Target, isopentenyl-diphosphate Delta-isomerase from Actinomycetes: MVRRIVELVDARGTTLGECPVEEAHQPPGRLHRAFSIMLFDEQDRVLLQRRALSKSRFPGLWANTCCSHPAAGEDVAESAAKRLDEEMGLRVGELREVGTFVYQALDGQGAAEHEFDHVLMGDLDSSAELSPDREEIEELAWLPYAELVSDAASRPERYAPWIPGVIALIERARSAN

Starting binder, a 63-residue minibinder: RKEELKKMMKEMYETMRQHYKEMLEEAEEEGDEEEIQEIIEQAQLMFMTFAYRYKAEMKKLNQ

Computed backbone of the complex, before any changes:
């Protein structure tokens, strides 16, 4: 098994070091760099994934298009683009970072998330062919963005705990334009 | 199991609180009012999400 390495950071995102991903996720969690991608189609729908039931953290919950950890020393947008290809077979155009936030969460298995999360937006044609990695993704769905915002607020138990933060940053970016 | 969850959640809460405190102190020193407001709103949202998750996990343990 190849051990994944995550980049440890302070609250401002300044690199402090590295550690194995498993170590970073032991409670209370060590703050590390991550990214979350949300892809929009031409009808203002977002591509959501439901996390595979086999995942060790937050299995079966709905989340943004894709998330992961950048490789050590790798640019966040470049790492995000690689992960989209790996998890979904997608090559997208520009991924635009719209902000960062820090969150912590505990899942029912005793693992902790403590992430400095870079939120990125991109565009995807609604007819794009998807090749989901079934070890990571249980199902995919297009949902109107306004419906995601409403459903995540009224039914938060359906969603990964970082979704409210992702939505807040997307809302801020869209309002600034 | 409940006592272990409470301890872990308390530690996580304090860590998150400290991180947002540091972010706010820096923004206040710089006088960036827009950033201060954004950090406050982000903190409120993250703590509400945290509280919701805590309640959900406690509910599972009562079943």
């Amino acid at each position: 098994m190849v051990r994944r390495i995550v980049e440890l950071v302070d609250a401002r995102g300044t690199t402090l070091g590295e550690c194995p991903v498993e170590e970073a996720h032991q409670p209370p969690g060590r703050l590390h760099r991550a990214f979350s991608i949300m892809l929009f189609d031409e009808q203002d729908r977002v591509l959501l994934q439901r996390r595979a039931l086999s995942k060790s953290r937050f299995p079966g919950l709905w989340a943004n298009t894709c998330c992961s950890h950048p490789a050590a020393g790798e640019d966040v947008a470049e790492s995000a683009a690689k992960r989209l290809d790996e998890e979904m077979g997608l090559r997208v155009g520009e991924l635009r970072e719209v902000g960062t936030f820090v969150y912590q969460a505990l899942d029912g298995q005793g693992a902790a998330e403590h992430e400095f999360d870079h939120v990125l937006m991109g565009d995807l044609d609604s007819s794009a062919e998807l090749s989901p990695d079934r070890e990571e993704i249980e199902e995919l769905a297009w949902l109107p963005y306004a419906e995601l915002v409403s459903d995540a607020a009224s039914r938060p138990e359906r969603y990964a705990p970082w979704i409210p933060g992702v939505i807040a940053l997307i809302e801020r970016a869209r309002s600034a334009n | 199991r409940k006592e272990e969850l409470k301890k872990m959640m308390k530690e996580m809460y304090e860590t998150m609180r400290q991180h947002y405190k540091e972010m706010l102190e820096e923004a206040e020193e710089e006088g960036d009012e827009e950033e201060i407001q954004e950090i406050i709103e982000q903190a409120q949202l993250m703590f509400m999400t945290f509280a919701y998750r805590y309640k959900a996990e406690m509910k599972k343990l009562n079943q």

The site combined an extended stretch of the target, from T100 to L106, with a neighboring surface bearing P156, P161 and P164. The binder's first helix laid methionines against target L106 and reached toward A11 and R12, while its second helix ran from target R172 past F101 and Y103 to the prolines. All structures here were modelled, and computation alone decided whether a mutation strengthened, weakened or maintained binding. Each variant was built on, and compared with, the best design so far, called the incumbent.

With H19T+E38F, predicted affinity rose. Binder H19, in the first helix, had touched target A11 and L31 and hydrogen-bonded to H114, whereas threonine found no steady partner. In the second helix, E38 gave up a salt bridge to target R172, and phenylalanine only grazed T100. The binder repositioned, letting its E41 pair with R172 and its L45 rest on F101 and L169. The benefit may have come from this new seating, but neither mutation could be credited alone. Both were carried forward.

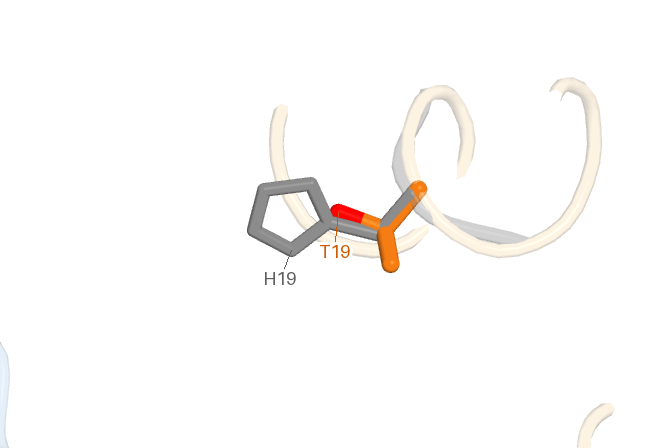
H19T, with the old binder overlaid on the new pose and no target residue near enough to draw; close-ups show old side chains in gray, new ones in orange and target residues in blue. Here and below, any dashes link polar atoms that lie close in one sampled model; the discussion ignores those that don't recur across predictions.

E41Q left predicted affinity about level. Neutral glutamine lost the salt bridge to target R172, and the binder shifted, gaining first-helix contacts with target L106 and P28. The bridge seemed dispensable, as exposed charge pairs often are. The incumbent stayed.

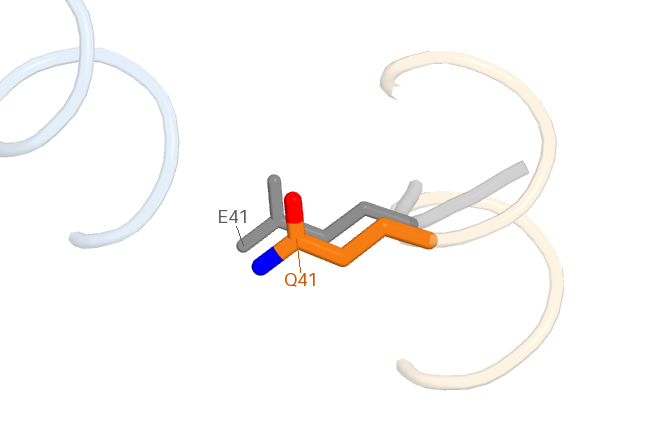
E41Q, with the old binder overlaid on the new pose and no target residue within drawing range.

L45F+E57Q was predicted to destabilize the complex and was dropped. Binder L45 had lain against target F101 and L169, but phenylalanine met P164 instead, in an altered pose. Position 57, near the end of the second helix, only skimmed the target around G108 with either side chain. A poor fit of the ring was plausible, though the pair left the cause open.

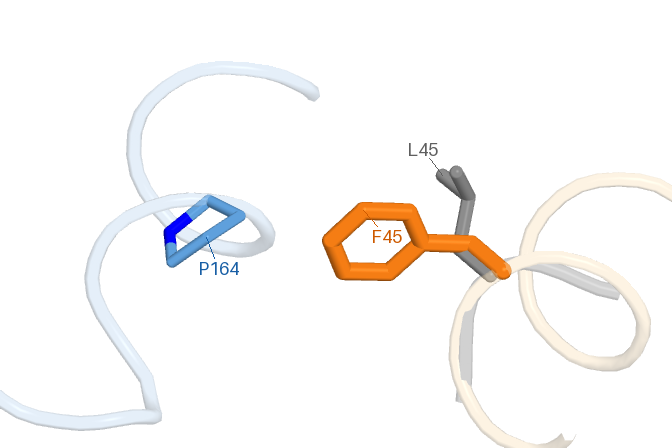
L45F beside target P164, with the old binder overlaid on the new pose.

For Q42T, predicted binding was essentially unchanged. Binder Q42 had hydrogen-bonded to the backbone of target T100, while the shorter threonine leaned on F101 as the pose moved. Nonpolar contact may have offset the lost bond. The incumbent kept Q42.

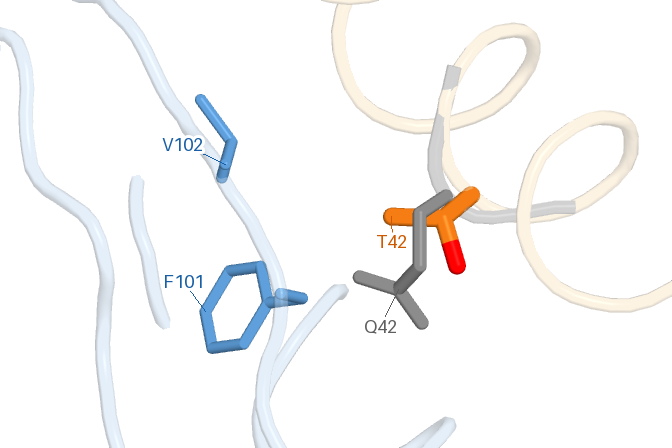
Q42T near target F101 and V102, with the old binder overlaid on the new pose.

E41V was expected neither to help nor to hurt. Like glutamine, valine gave up the bridge to target R172 and held no steady contact in a shifted pose. With polar and nonpolar replacements both tolerated, the charge appeared to add little. The incumbent stood.

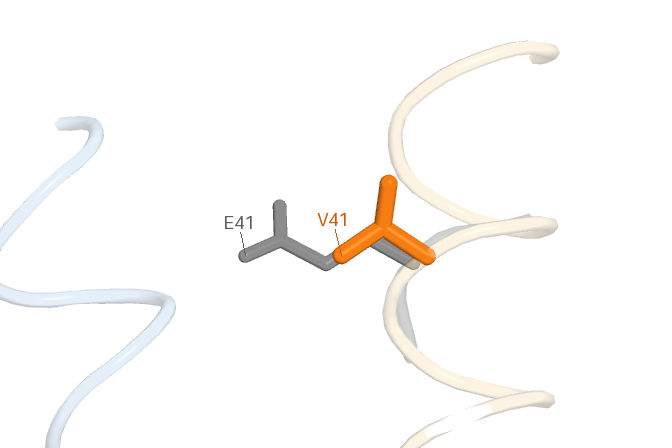
E41V, with the old binder overlaid on the new pose and no target residue close enough to show.

Predicted affinity fell with I39G, which was discarded. Binder I39 had only brushed target R12, and glycine made no lasting contact, so the interface offered little explanation. Glycine favors helices poorly and may have loosened the second helix or its fit against the first.

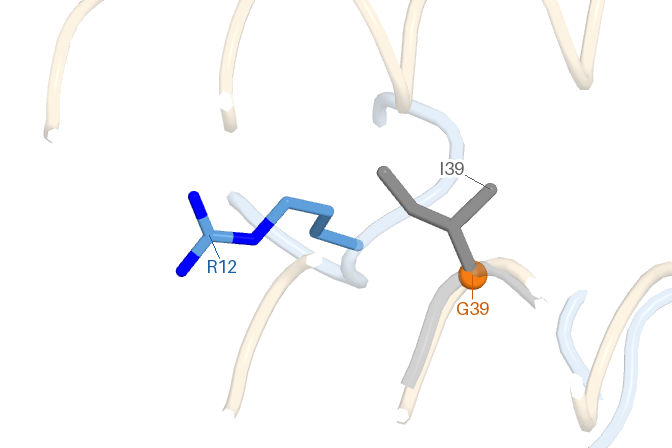
I39G near target R12.

Y52D+K55E made little difference to predicted affinity and was not kept. Binder Y52 had hydrogen-bonded to the backbone of target A152 and spread over P156, Y159, P161 and P164, while K55 had grazed P156. Neither acidic replacement engaged the target. The pose changed, and new first-helix contacts with target P28, A112 and H114 perhaps made up for so extensive a loss.

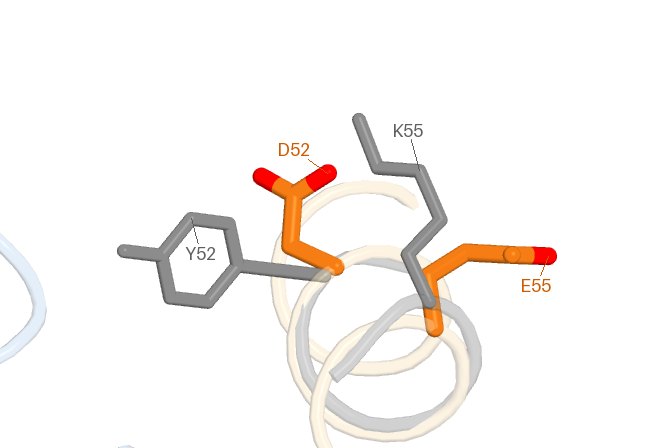
Y52D+K55E, with the old binder overlaid on the new pose and no target residue near enough to appear.

L45Y was expected to hurt, and the incumbent remained. Like phenylalanine earlier, tyrosine left target F101 and L169 for P164 as the binder moved. This time the mutation stood alone, supporting the inference that branched leucine suited this hydrophobic spot better than a broad, rigid ring.

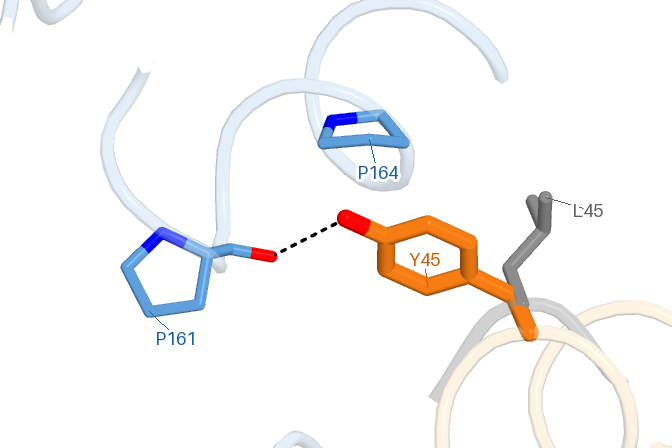
L45Y with target P161 and P164, the old binder overlaid on the new pose.

T49M+Y52F held predicted affinity roughly steady. In the second helix, position 49 traded target Y103 for P156 and P164. Phenylalanine at 52, lacking a hydroxyl, lost the bond to target A152 and lay on P156 and E157 in a shifted pose. Methionine may have covered some of the surface that tyrosine vacated. Neither mutation was retained.

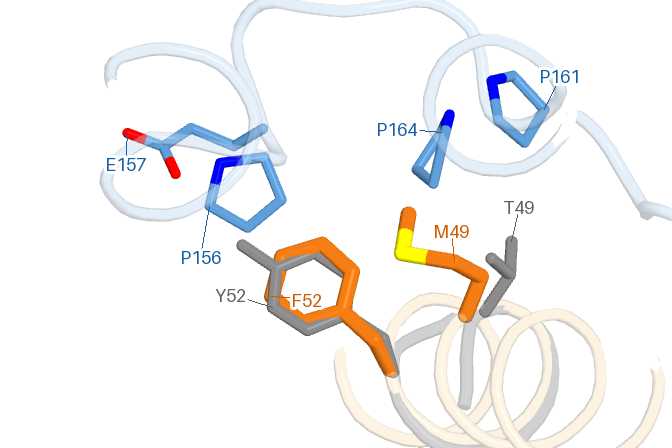
T49M+Y52F among target P156, E157, P161 and P164, with the old binder overlaid on the new pose.

With A56V, predicted affinity was much higher. Both alanine and valine, late in the second helix, rested on target P156 and E157. Valine's extra methyl groups probably filled space against the proline ring and the nonpolar part of the glutamate. Binder L5 and E57 also gained contact with target D107, although Y52 lost Y159 and P161 and binder R53 lost a hydrogen bond to the L106 backbone. A56V joined the incumbent.

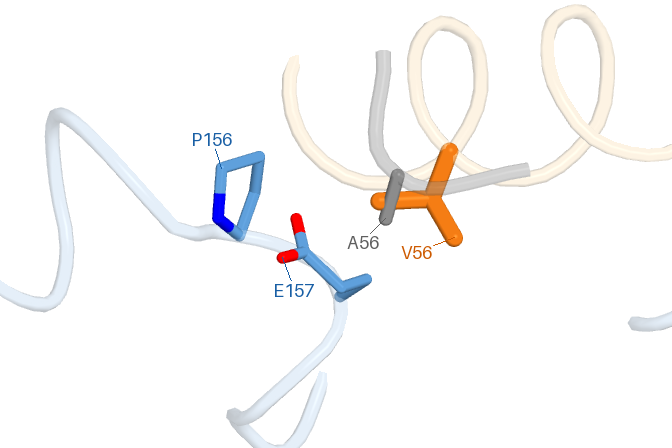
A56V against target P156 and E157.

M8N+M12T produced no clear change in predicted binding. Both first-helix methionines had covered target L106, with M12 also touching Q104. Asparagine scarcely reached L106, while threonine met P28 and made a backbone hydrogen bond with Q104. These new contacts may have balanced the lost hydrophobic cover. The incumbent kept its methionines.

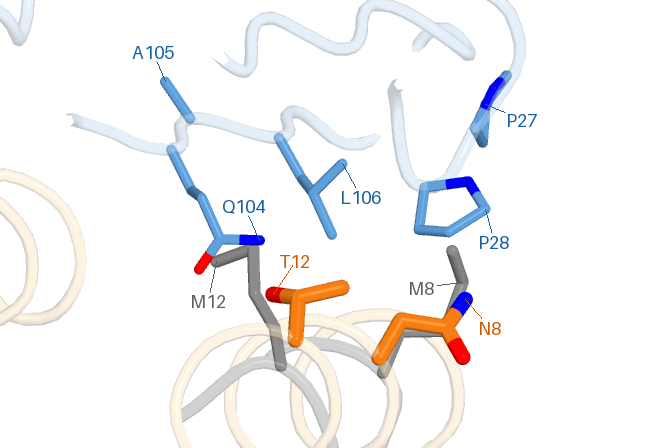
M8N+M12T with target P27, P28, Q104, A105 and L106.

Y20L was predicted to destabilize the complex severely and was set aside. In the first helix, Y20 had made only glancing contact with target A11 and V102, and leucine made no steady contact. So small a loss did not account for the outcome; the tyrosine may have supported the binder's own shape.

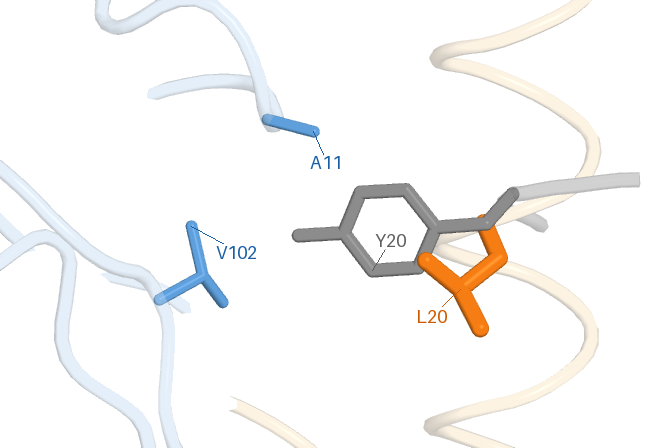
Y20L near target A11 and V102.

Predicted affinity dropped sharply with T49F. Binder T49 had sat lightly among target F101, Y103, P161, P164 and G165. Phenylalanine instead pressed on P156 and P164, and the binder was displaced, losing the contact of its L5 with target D107. The space probably could not take a rigid ring, although flexible methionine had been tolerated alongside Y52F in an earlier incumbent. T49 stayed.

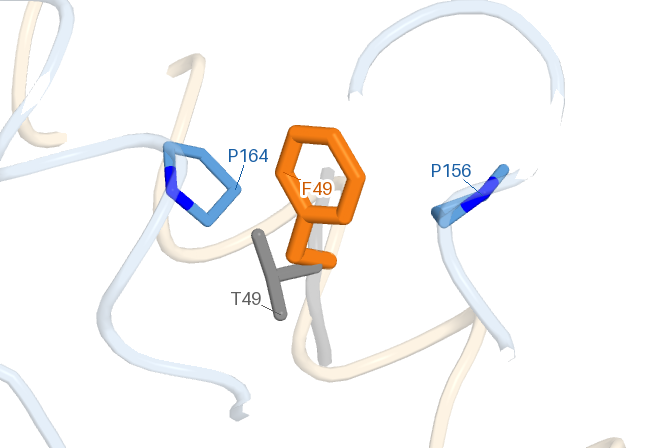
T49F against target P156 and P164, with the old binder overlaid on the new pose.

Y52I+V56N was expected to hurt greatly and was rejected. Isoleucine kept none of the tyrosine's hold on target A152, P156 and P164, and polar asparagine left P156 and barely reached E157 as the pose shifted. The earlier gain from valine and the tolerance of other changes at 52 pointed toward V56N, but this variant did not separate the two.

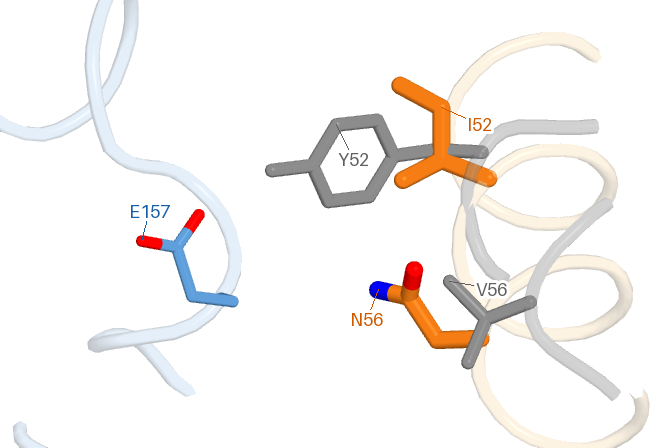
Y52I+V56N near target E157, with the old binder overlaid on the new pose.

M23L left predicted affinity much as it was. In the first helix, methionine had touched target A11 and R12, and leucine kept only R12. Either nonpolar side chain apparently served at this edge of the site, and the incumbent was unchanged.

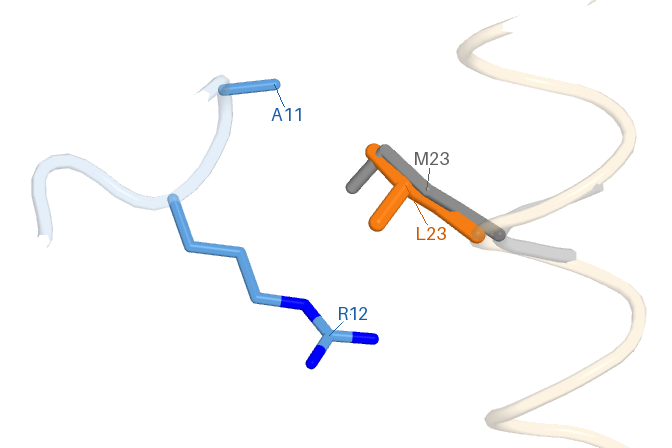
M23L beside target A11 and R12.

R53N was predicted to stabilize the complex. Binder R53 had lain against target F58 and P161. Asparagine kept P161, exchanged F58 for A105 and hydrogen-bonded to the backbone of L106, while neighboring binder Y52 gained P161 and I163. A short amide probably suited the nearby backbone better than a long, charged side chain. The mutation was kept.

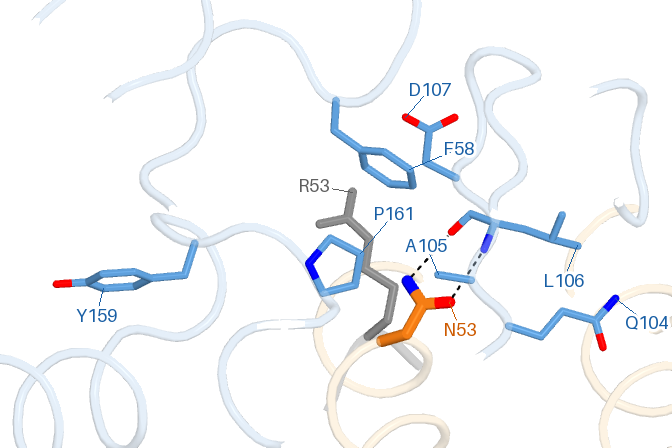
R53N among target F58, Q104, A105, L106, D107, Y159 and P161.

The best design overall carried H19T+E38F+R53N+A56V, and its predicted affinity was far higher than that of the starting binder.

Final binder: RKEELKKMMKEMYETMRQTYKEMLEEAEEEGDEEEIQFIIEQAQLMFMTFAYNYKVEMKKLNQ

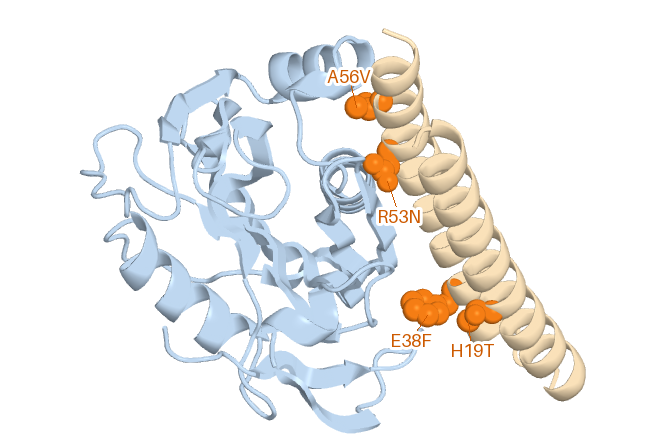
The whole final complex, with the target in pale blue, the binder in pale orange and side chains that differ from the start as orange spheres.

The predictions favored a close-fitting second helix: valine at binder position 56 against target P156 and E157, asparagine at 53 bonding to the L106 backbone, leucine at 45 on F101 and L169, and a compact threonine at 49 by Y103. Binder Y52 covered the prolines and first-helix methionines covered target L106, though both could be replaced in paired mutations at little predicted cost. T19 and F38 were favored as a pair, while positions 23, 41 and 42 accepted the substitutions tried.

The models argued against aromatic rings at 45 and 49, glycine at 39, leucine in place of Y20, and the combination of isoleucine at 52 with asparagine at 56. On the whole, they rewarded side chains sized to the available space more than salt bridges or sheer bulk.